# Binding around an arginine on a SecYEG ancillary subunit

One arginine stands out at this site on the ancillary SecYEG translocon subunit from Gammaproteobacteria. It meets a loop of our 75-residue starting minibinder in three ways: through packing, a hydrogen bond and a salt bridge. All structures and binding changes here come from a computational model that judges predicted interfaces, and none is measured.

Target sequence: MEDLSEEERLEALHRWWKTNKQSAFLGVLLGLAMVGAWNMWQNNRRGTVEQASNLYQQLLKASEARQTDPALKLSERLIEQYGSTSYAEYARLFLAKAKADKGDLAGAKQALEQALAKSHDDNLKALARLRLGRALLAGGETDVALKLIEPVTEQQTGKLAGLYEELKGDLYAAAKRPADARLAYGKAKELGENSPLLELKLNDLPGTAN

Starting binder: MKWDKKSYKIIVEYLERLKKEGLITEEQIKELLEKYGDTSLSEFFKPLDAIAIFDDGDYSDEDLAKFLLKKLKEK

The two are predicted to dock like this:
Amino acid sequence: MEDLSEEERLEALHRWWKTNKQSAFLGVLLGLAMVGAWNMWQNNRRGTVEQASNLYQQLLKASEARQTDPALKLSERLIEQYGSTSYAEYARLFLAKAKADKGDLAGAKQALEQALAKSHDDNLKALARLRLGRALLAGGETDVALKLIEPVTEQQTGKLAGLYEELKGDLYAAAKRPADARLAYGKAKELGENSPLLELKLNDLPGTAN
Amino acid sequence: MKWDKKSYKIIVEYLERLKKEGLITEEQIKELLEKYGDTSLSEFFKPLDAIAIFDDGDYSDEDLAKFLLKKLKEK
Repeated sequence: MEDLSEEERLEALHRWWKTNKQSAFLGVLLGLAMVGAWNMWQNNRRGTVEQASNLYQQLLKASEARQTDPALKLSERLIEQYGSTSYAEYARLFLAKAKADKGDLAGAKQALEQALAKSHDDNLKALARLRLGRALLAGGETDVALKLIEPVTEQQTGKLAGLYEELKGDLYAAAKRPADARLAYGKAKELGENSPLLELKLNDLPGTAN
Repeated sequence: MKWDKKSYKIIVEYLERLKKEGLITEEQIKELLEKYGDTSLSEFFKPLDAIAIFDDGDYSDEDLAKFLLKKLKEK
């Protein structure tokens, strides 16, 4: 009874193997193919990020050394070839700086617009927005800059809150709103902006001397 | 000139520091003051607006002098 039951179980397993061995092989082959594809995809991703990181280190060095043409080319390569990496997000800020250093203010503005639109990092967005507002002011687009900057909350500015208030002051002064400019500069000082330049801007406002 | 005494002193001290560093000449200081001294301070700082866009501590005195002189020559 037990021997016949064990023999029946062994024969059932053998019949199952004969009937299903093609499906078992296909399942194993599919599983190996999926693991292989996953490993290749993971290795490709690691290689791309490593290449982008190496390029970014070269960009940092070129920027610190004030090598504008290399910084421009490295920034463009990071954006074009490694656009899926976070290094490309930072590269847009370096591109904007390199273009401004070459006197291409319009190109700098465009790069800052892209940095703001495409970034997933709130700190990078805050910096890009600040610099874009400054670029718009420099180009005489004061009303556009005000629309960009005025609705921004202090939570969105983070550590840049004082710089945002100074920019508001600059924008109000350019818009011939000296009372609003004086309030914004005062808030910038309250937030830690105490440079001699800020005092000169305050002194330049029409009306009362402060 | 339109600048008050305190603002004038601050600007001249800054330009003299750039001169002491060899980045600008006495003649270029005179040209800057002549060109902008009878204008508002905001107009004087307009040649520095491009540097101010990216000035999170990234610009040296050499960079500031370079941009200032570049803007002086544009007219």

That arginine is the target's Arg134, which joins target Arg131 in pairing with binder Asp56. Binder Ile53 and Phe54 pack alongside, while the binder's first and third helices meet a hydrophobic patch around target Leu197 and Leu200. Every mutation below is made in the binder, and each variant is compared with the best design so far, the current lead.

## The loop and its flanking helices

Problem: Lys71, in the fourth helix, has no stable contact with the target. What does Lys71 to Leu do?

Solution: It is disfavored by the calculation, and the starting design stays. The model finds no reliable placement for the variant, a result the contacts do not explain.

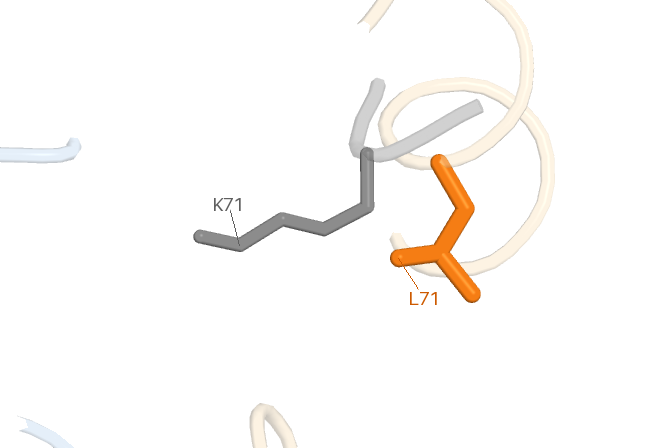
Lys71 to Leu on the earlier pose, with the old side chain gray and the new one orange; target residues, blue elsewhere, are too distant to appear. In every panel, a dashed line is a polar contact in that particular model; the text counts only contacts that most of the models share.

Problem: Gly37 in the second helix has no lasting contact, Asp49 in the third grazes target Ala138, and Asp55 in the loop brushes target Arg134. What about Gly37 to Ile, Asp49 to Asn and Asp55 to Tyr together?

Solution: The trio is disfavored and set aside. No dependable complex emerges, and the effect cannot be assigned to any one mutation.

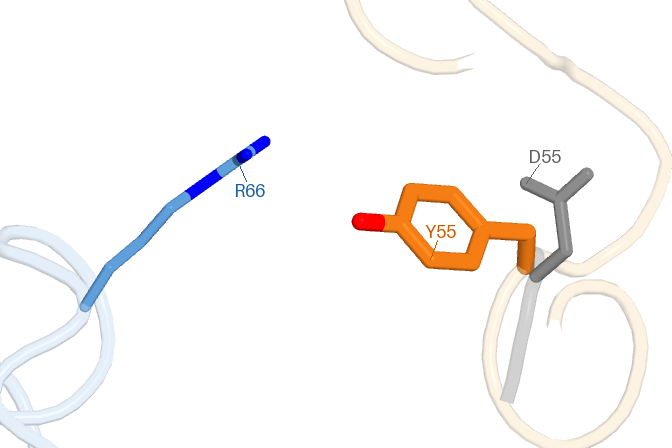
Asp55 to Tyr, with target Arg66.

Problem: In the loop, Tyr59 rests against target Lys97 and hydrogen-bonds to target Asp101, while Ser60 just reaches target Arg66. Lys66, in the binder's fourth helix, has no steady partner. How do Tyr59 to Pro, Ser60 to Gly and Lys66 to Glu fare?

Solution: This variant is strongly favored by the calculation and becomes the current lead. None of the new residues holds a target contact, but the binder shifts. Its Tyr14 now meets target Leu197, and its Phe45 trades that leucine for target Lys201 and Asp204. Binder Leu41 leaves target Asp204, and binder Asp63 loses a salt bridge to target Arg66. Proline restricts a backbone and glycine permits unusual turns, so a reshaped loop may be responsible, though the charge reversal could also contribute.

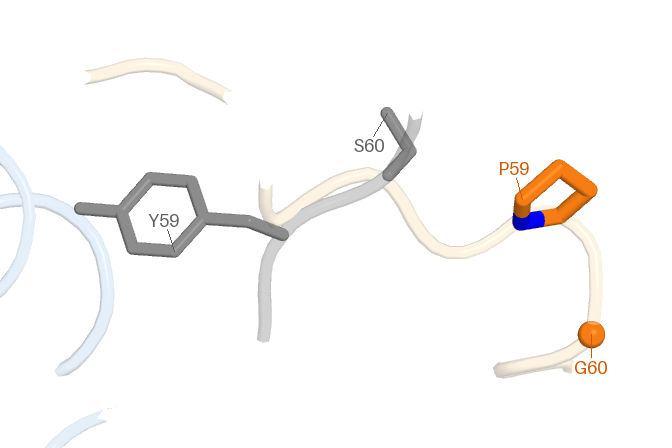
Tyr59 to Pro and Ser60 to Gly, with the old binder laid onto the new pose and no target residue near enough to draw.

## Packing at the arginines and beside them

Problem: In the third helix, Leu48 lies against target Leu197, and Ala52 makes a backbone hydrogen bond with target Arg134. What follows from Leu48 to Trp and Ala52 to Glu?

Solution: The pair is heavily disfavored, and the current lead stands. The binder has no convincing position. Tryptophan may crowd the leucine contact, or glutamate may need more room than alanine leaves.

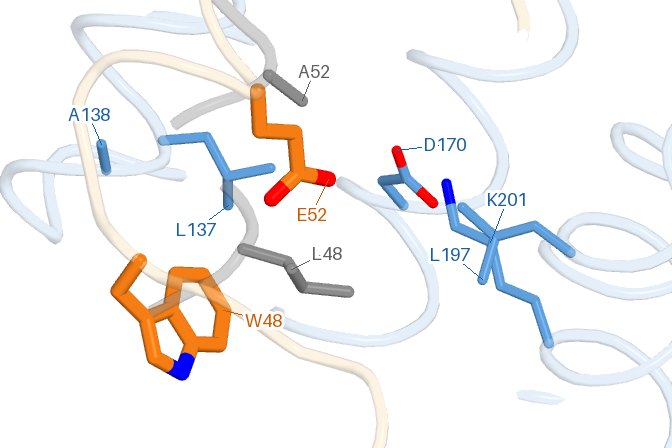
Leu48 to Trp and Ala52 to Glu, with target Leu137, Ala138, Asp170, Leu197 and Lys201.

Problem: Glu21, in the first helix, skims target Arg66. Ile53 nestles against target Arg131, Arg134 and Ala135, with a backbone hydrogen bond to Arg134. How does Glu21 to Arg with Ile53 to Val compare?

Solution: It is disfavored and dropped. Valine keeps isoleucine's partners and Arg21 finds no steady one, while the pose shifts and binder Phe67 leaves target Asp121. Valine, one carbon smaller, may fill the space less well, but the new positive charge could equally matter.

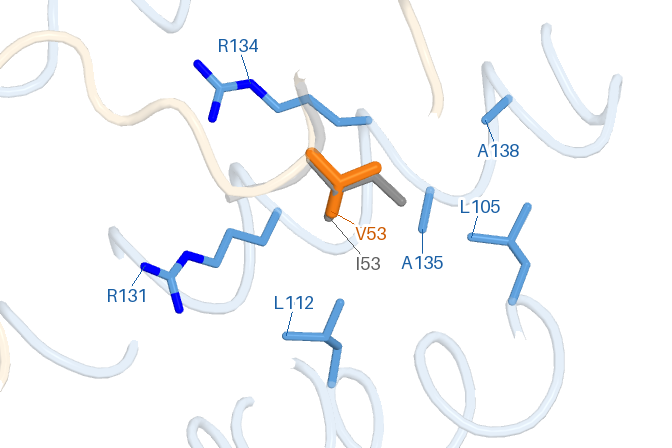
Ile53 to Val among target Leu105, Leu112, Arg131, Arg134, Ala135 and Ala138.

Problem: Phe67, in the fourth helix, leans on target Asp121. What happens with Phe67 to Met?

Solution: The calculation is essentially indifferent, so phenylalanine stays. Methionine contacts target Asn123 instead. Binder Ala52 loses its hydrogen bond to target Arg134, and binder Asp56 its packing against target Leu127. An aromatic ring seems optional here.

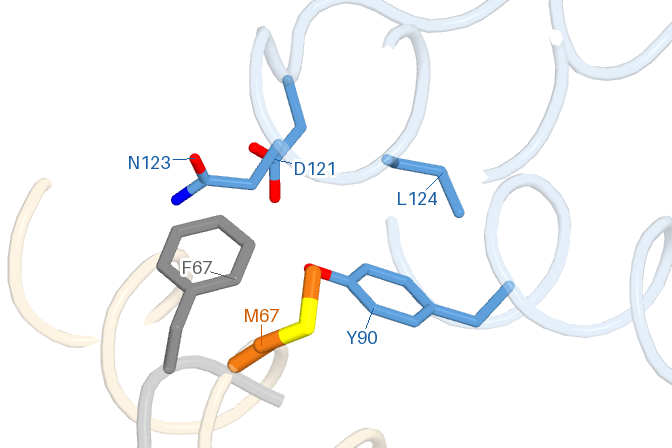
Phe67 to Met, with target Tyr90, Asp121, Asn123 and Leu124.

Problem: Ile53 sits against both target arginines and target Ala135. What does Ile53 to Glu do on its own?

Solution: It is sharply disfavored by the calculation, and isoleucine remains. No trustworthy pose is found. Arginine has a hydrocarbon stem as well as a charged tip, and this position probably needs to match the nonpolar surface of the stems and the alanine.

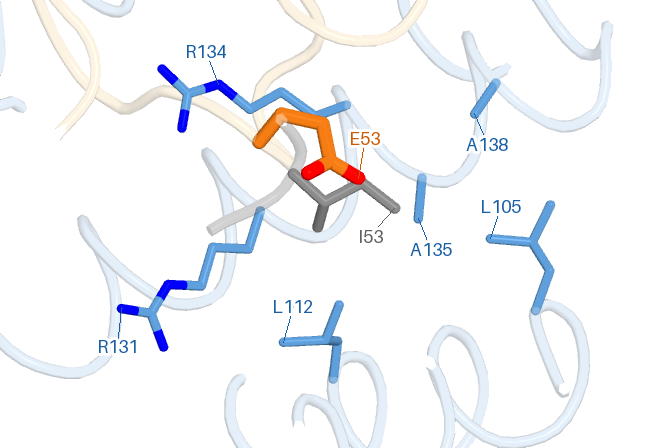
Ile53 to Glu on the earlier pose, with target residues including Arg131, Arg134 and Ala135.

Problem: Phe45, in the third helix, covers target Leu200, Lys201 and Asp204. Phe54, in the loop, fits against target Ala96, Lys97, Ala100 and Arg131. What comes of Phe45 to Asp and Phe54 to Trp?

Solution: Disfavored by a wide margin, the variant is discarded. The model cannot place it with confidence. Aspartate would replace a nonpolar ring with a negative charge near target Asp204, and tryptophan may be too bulky. Either could account for the loss.

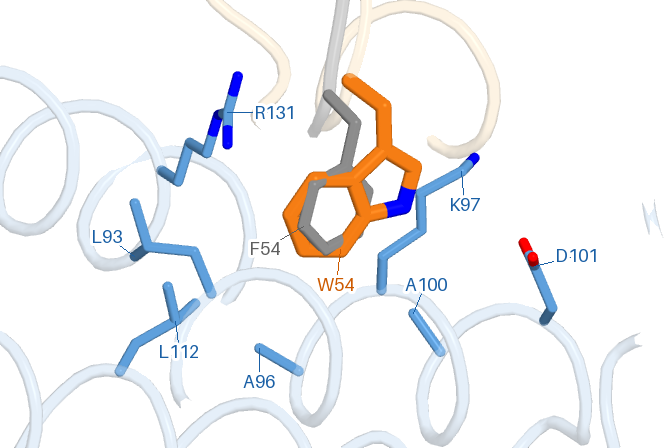
Phe54 to Trp, with target residues including Ala96, Lys97, Ala100 and Arg131.

## The rim of the interface

Problem: Leu23, in the loop after the first helix, makes only glancing contact with target Lys97. How does Leu23 to Val fare?

Solution: Valine is disfavored, so leucine is kept. The glancing contact persists, and binder Lys19 gains a backbone hydrogen bond to target Arg66. Neither accounts for the decline.

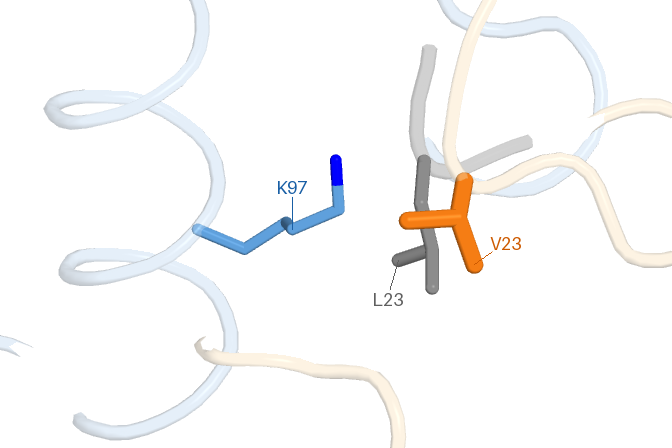
Leu23 to Val beside target Lys97.

Problem: In the current lead, Asp49 touches target Leu137 and Ala138 and lies close to target Asp170, while Lys71 rests on target Tyr90. What about Asp49 to Asn with Lys71 to Leu?

Solution: The pair is favored by the calculation, and both mutations join the current lead. Asn49 keeps target Leu137, Leu71 has no steady contact, and binder Phe67 leaves target Asp121. A neutral amide plausibly relieves repulsion from target Asp170, although this variant does not isolate that effect. Both mutations appeared in disfavored variants of the starting design, so their context seems to matter.

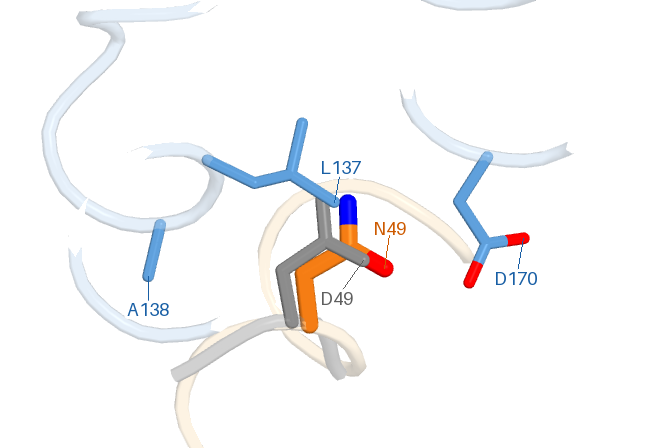
Asp49 to Asn, with target Leu137, Ala138 and Asp170.

Problem: Phe54 occupies the surface between target Ala96, Lys97, Ala100 and Arg131, and Leu64, in the fourth helix, contacts target Tyr90. What is the effect of Phe54 to Glu and Leu64 to Val?

Solution: They are strongly disfavored, and neither is retained. The predicted placement becomes unreliable. Nearby positive charges may not repay the loss of a ring against two alanines, and valine, a poorer helix former than leucine, may add to the cost.

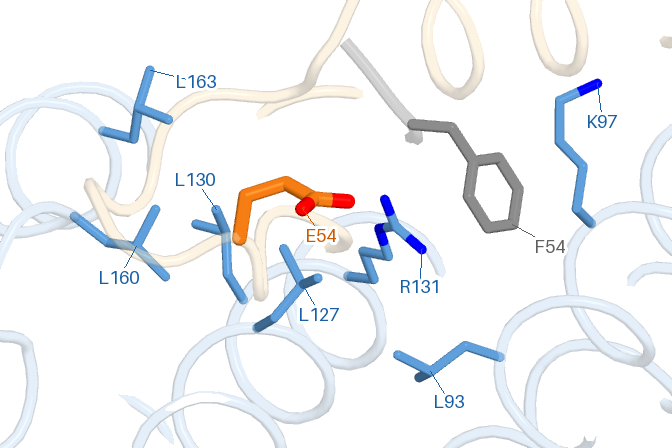
Phe54 to Glu on the earlier pose, with target residues including Leu93, Lys97, Leu127 and Arg131.

Problem: Leu23 still only brushes target Lys97. What does Leu23 to Phe change?

Solution: It is neither favored nor disfavored, and the current lead holds. The ring makes the same faint contact. Binder Leu41 gains packing against target Asp204 as binder Ile10 loses it against target Leu200, perhaps an even trade.

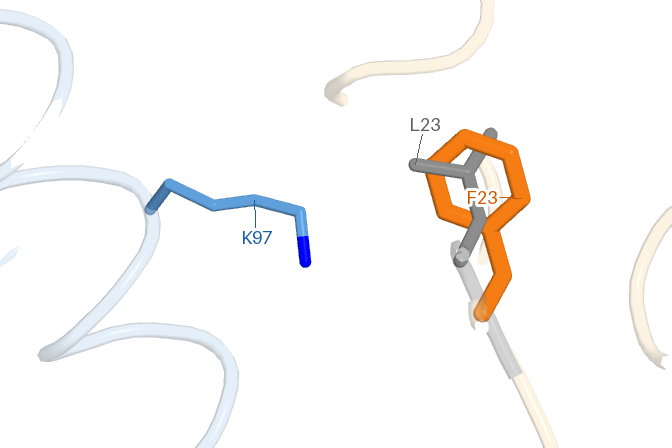
Leu23 to Phe beside target Lys97.

## Between the loop and the leucine patch

Problem: Ile53 contacts target Arg131, Arg134 and Ala135, while Phe54 shares target Arg131 and reaches target Ala96, Lys97 and Ala100. How do Ile53 to Gln and Phe54 to Met compare?

Solution: This combination is heavily disfavored by the calculation and left behind. No credible pose results. Glutamine adds polarity and methionine replaces a rigid ring with a flexible chain, so the loop probably loses its close nonpolar fit.

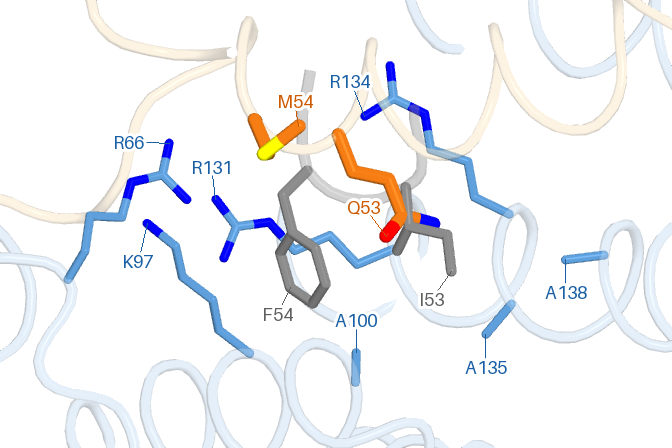
Ile53 to Gln and Phe54 to Met, with target residues including Lys97, Ala100, Arg131 and Arg134.

Problem: Asp63, in the fourth helix, has no persistent target contact in the current lead. What happens with Asp63 to His?

Solution: Histidine is strongly disfavored, so aspartate stays. The model loses confidence in the complex, with no direct contact to explain why. The negative charge might stabilize the start of its helix or complement the basic site from a distance.

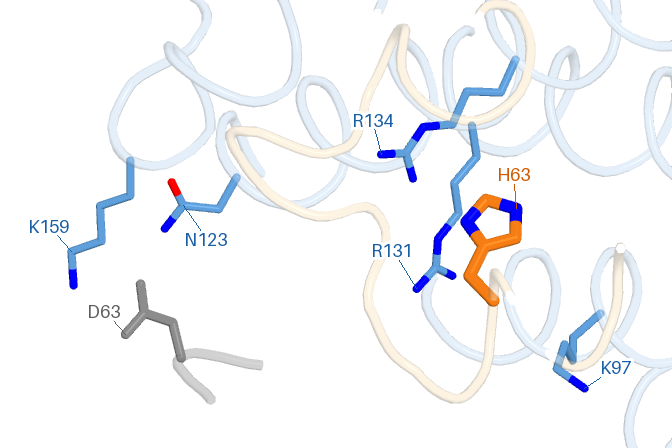
Asp63 to His on the earlier pose, with target Lys97, Asn123, Arg131, Arg134 and Lys159.

Problem: Tyr14, in the first helix, and Leu48 both press on target Leu197, while Ile53 lies against the target arginines. What follows from Tyr14 to Val, Leu48 to Ser and Ile53 to Asn?

Solution: By a large margin the set is disfavored, and the current lead is unchanged. There is no dependable placement. Removing nonpolar surface from two patches at once is a likely cause, though the individual costs are unknown.

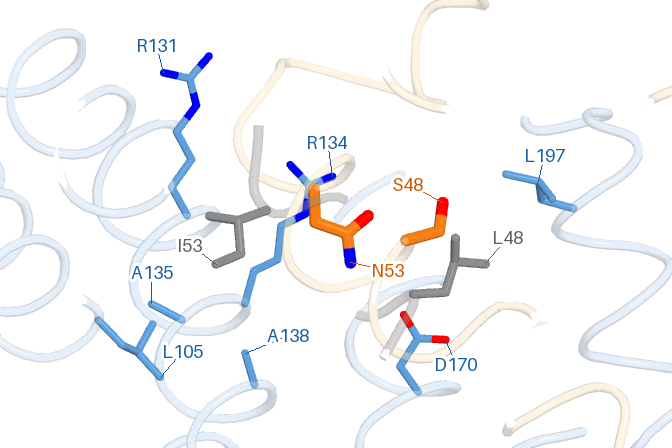
Leu48 to Ser and Ile53 to Asn, with target residues including Arg131, Arg134, Ala135 and Leu197.

Problem: Phe45 spans target Leu200, Lys201 and Asp204, Phe54 sits by target Ala96 and Ala100, and Leu72, in the fourth helix, meets target Tyr87. What about Phe45 to Met, Phe54 to Gln and Leu72 to Ile?

Solution: The variant is sharply disfavored and goes no further. Its position on the target is uncertain. Losing two broad aromatic faces may be the reason, but a cost from the branched Ile72 cannot be excluded.

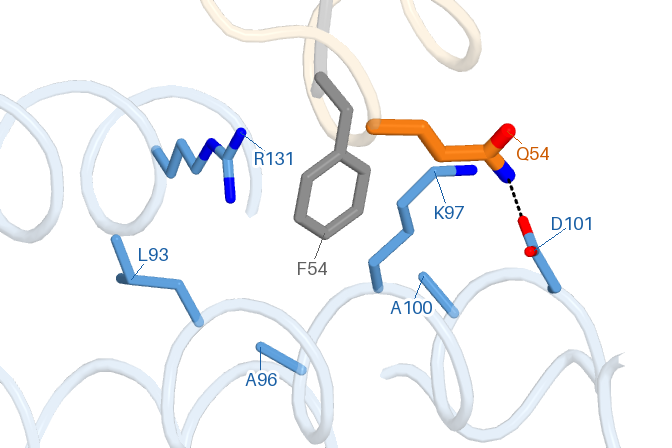
Phe54 to Gln, with target Leu93, Ala96, Lys97, Ala100, Asp101 and Arg131.

Problem: Phe45 and Leu48 cover target Leu200 and Leu197 respectively, and Ile53 meets the target arginines. How do Phe45 to Trp, Leu48 to Pro and Ile53 to Val fare?

Solution: Together they are strongly disfavored by the calculation, and none is kept. The binder adopts a different pose, with Trp45 on target Leu197, Pro48 lacking a steady contact and Val53 keeping isoleucine's partners. Proline cannot donate a backbone hydrogen bond and may distort the third helix, though both size changes could contribute.

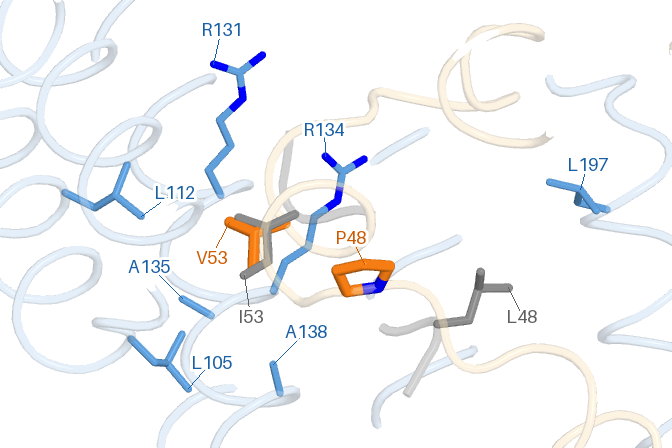
Leu48 to Pro and Ile53 to Val, with target residues including Arg131, Arg134, Ala135 and Leu197.

Problem: Asp55, in the loop, now makes a backbone hydrogen bond with target Arg134. What does Asp55 to Tyr do alone?

Solution: Tyrosine is favored by the calculation and enters the current lead. The backbone bond survives as the pose shifts. Binder Leu64 moves from target Tyr90 to target Leu163, and binder Phe67 gains target Asn123. Binder Leu68 leaves target Tyr90, binder Asp56 leaves target Leu127, and binder Asp61 approaches the like-charged target Glu193. The gain may come from this resettling, since tyrosine adds no contact of its own.

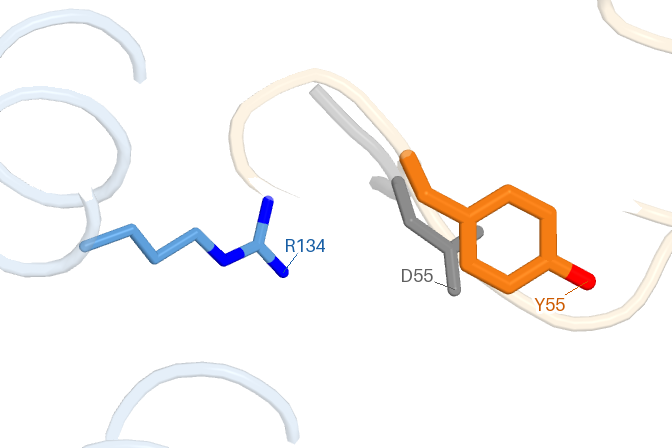
Asp55 to Tyr beside target Arg134.

## The whole interface

The best design overall carries Asp49 to Asn, Asp55 to Tyr, Tyr59 to Pro, Ser60 to Gly, Lys66 to Glu and Lys71 to Leu. It is strongly favored over the start, and its interface is predicted with confidence.

Final binder: MKWDKKSYKIIVEYLERLKKEGLITEEQIKELLEKYGDTSLSEFFKPLNAIAIFYDGDPGDEDLAEFLLKLLKEK

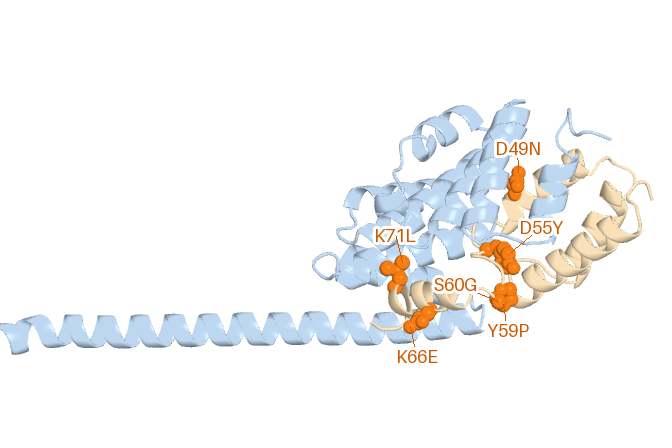
The final complex, with the target pale blue, the binder pale orange and side chains that differ from the start as orange spheres.

The predictions favor a binder that treats target Arg131 and Arg134 as both charges and packing surfaces. Binder Asp56 supplies the salt bridges, while the backbone at binder positions 53 and 55 supplies hydrogen bonds. Nonpolar Ile53 and aromatic Phe54 provide the packing. Every variant that changes either is disfavored, although only Ile53 to Glu is tested alone.

At target Leu197 and Leu200, the predictions favor hydrophobic cover, supplied by binder Ile10, Ile11, Tyr14, Leu41, Phe45 and Leu48. The binder's fourth helix adds more in the final model, with Leu64, Phe67, Leu68, Leu71 and Leu72 along target Asn123, Leu124, Leu127, Leu160 and Leu163. Around these patches, the preferred binder has neutral Asn49 near target Asp170, tyrosine at 55, aspartate at 63, and Pro59, Gly60 and Glu66 as a set.

The calculations argue against charge at binder position 53 and, on the weaker evidence of combined mutations, against polar or differently sized side chains at 45, 48, 53 and 54. They also discourage shrinking binder Leu23 to valine or replacing binder Asp63 with histidine, so a residue with little target contact is not necessarily free to change.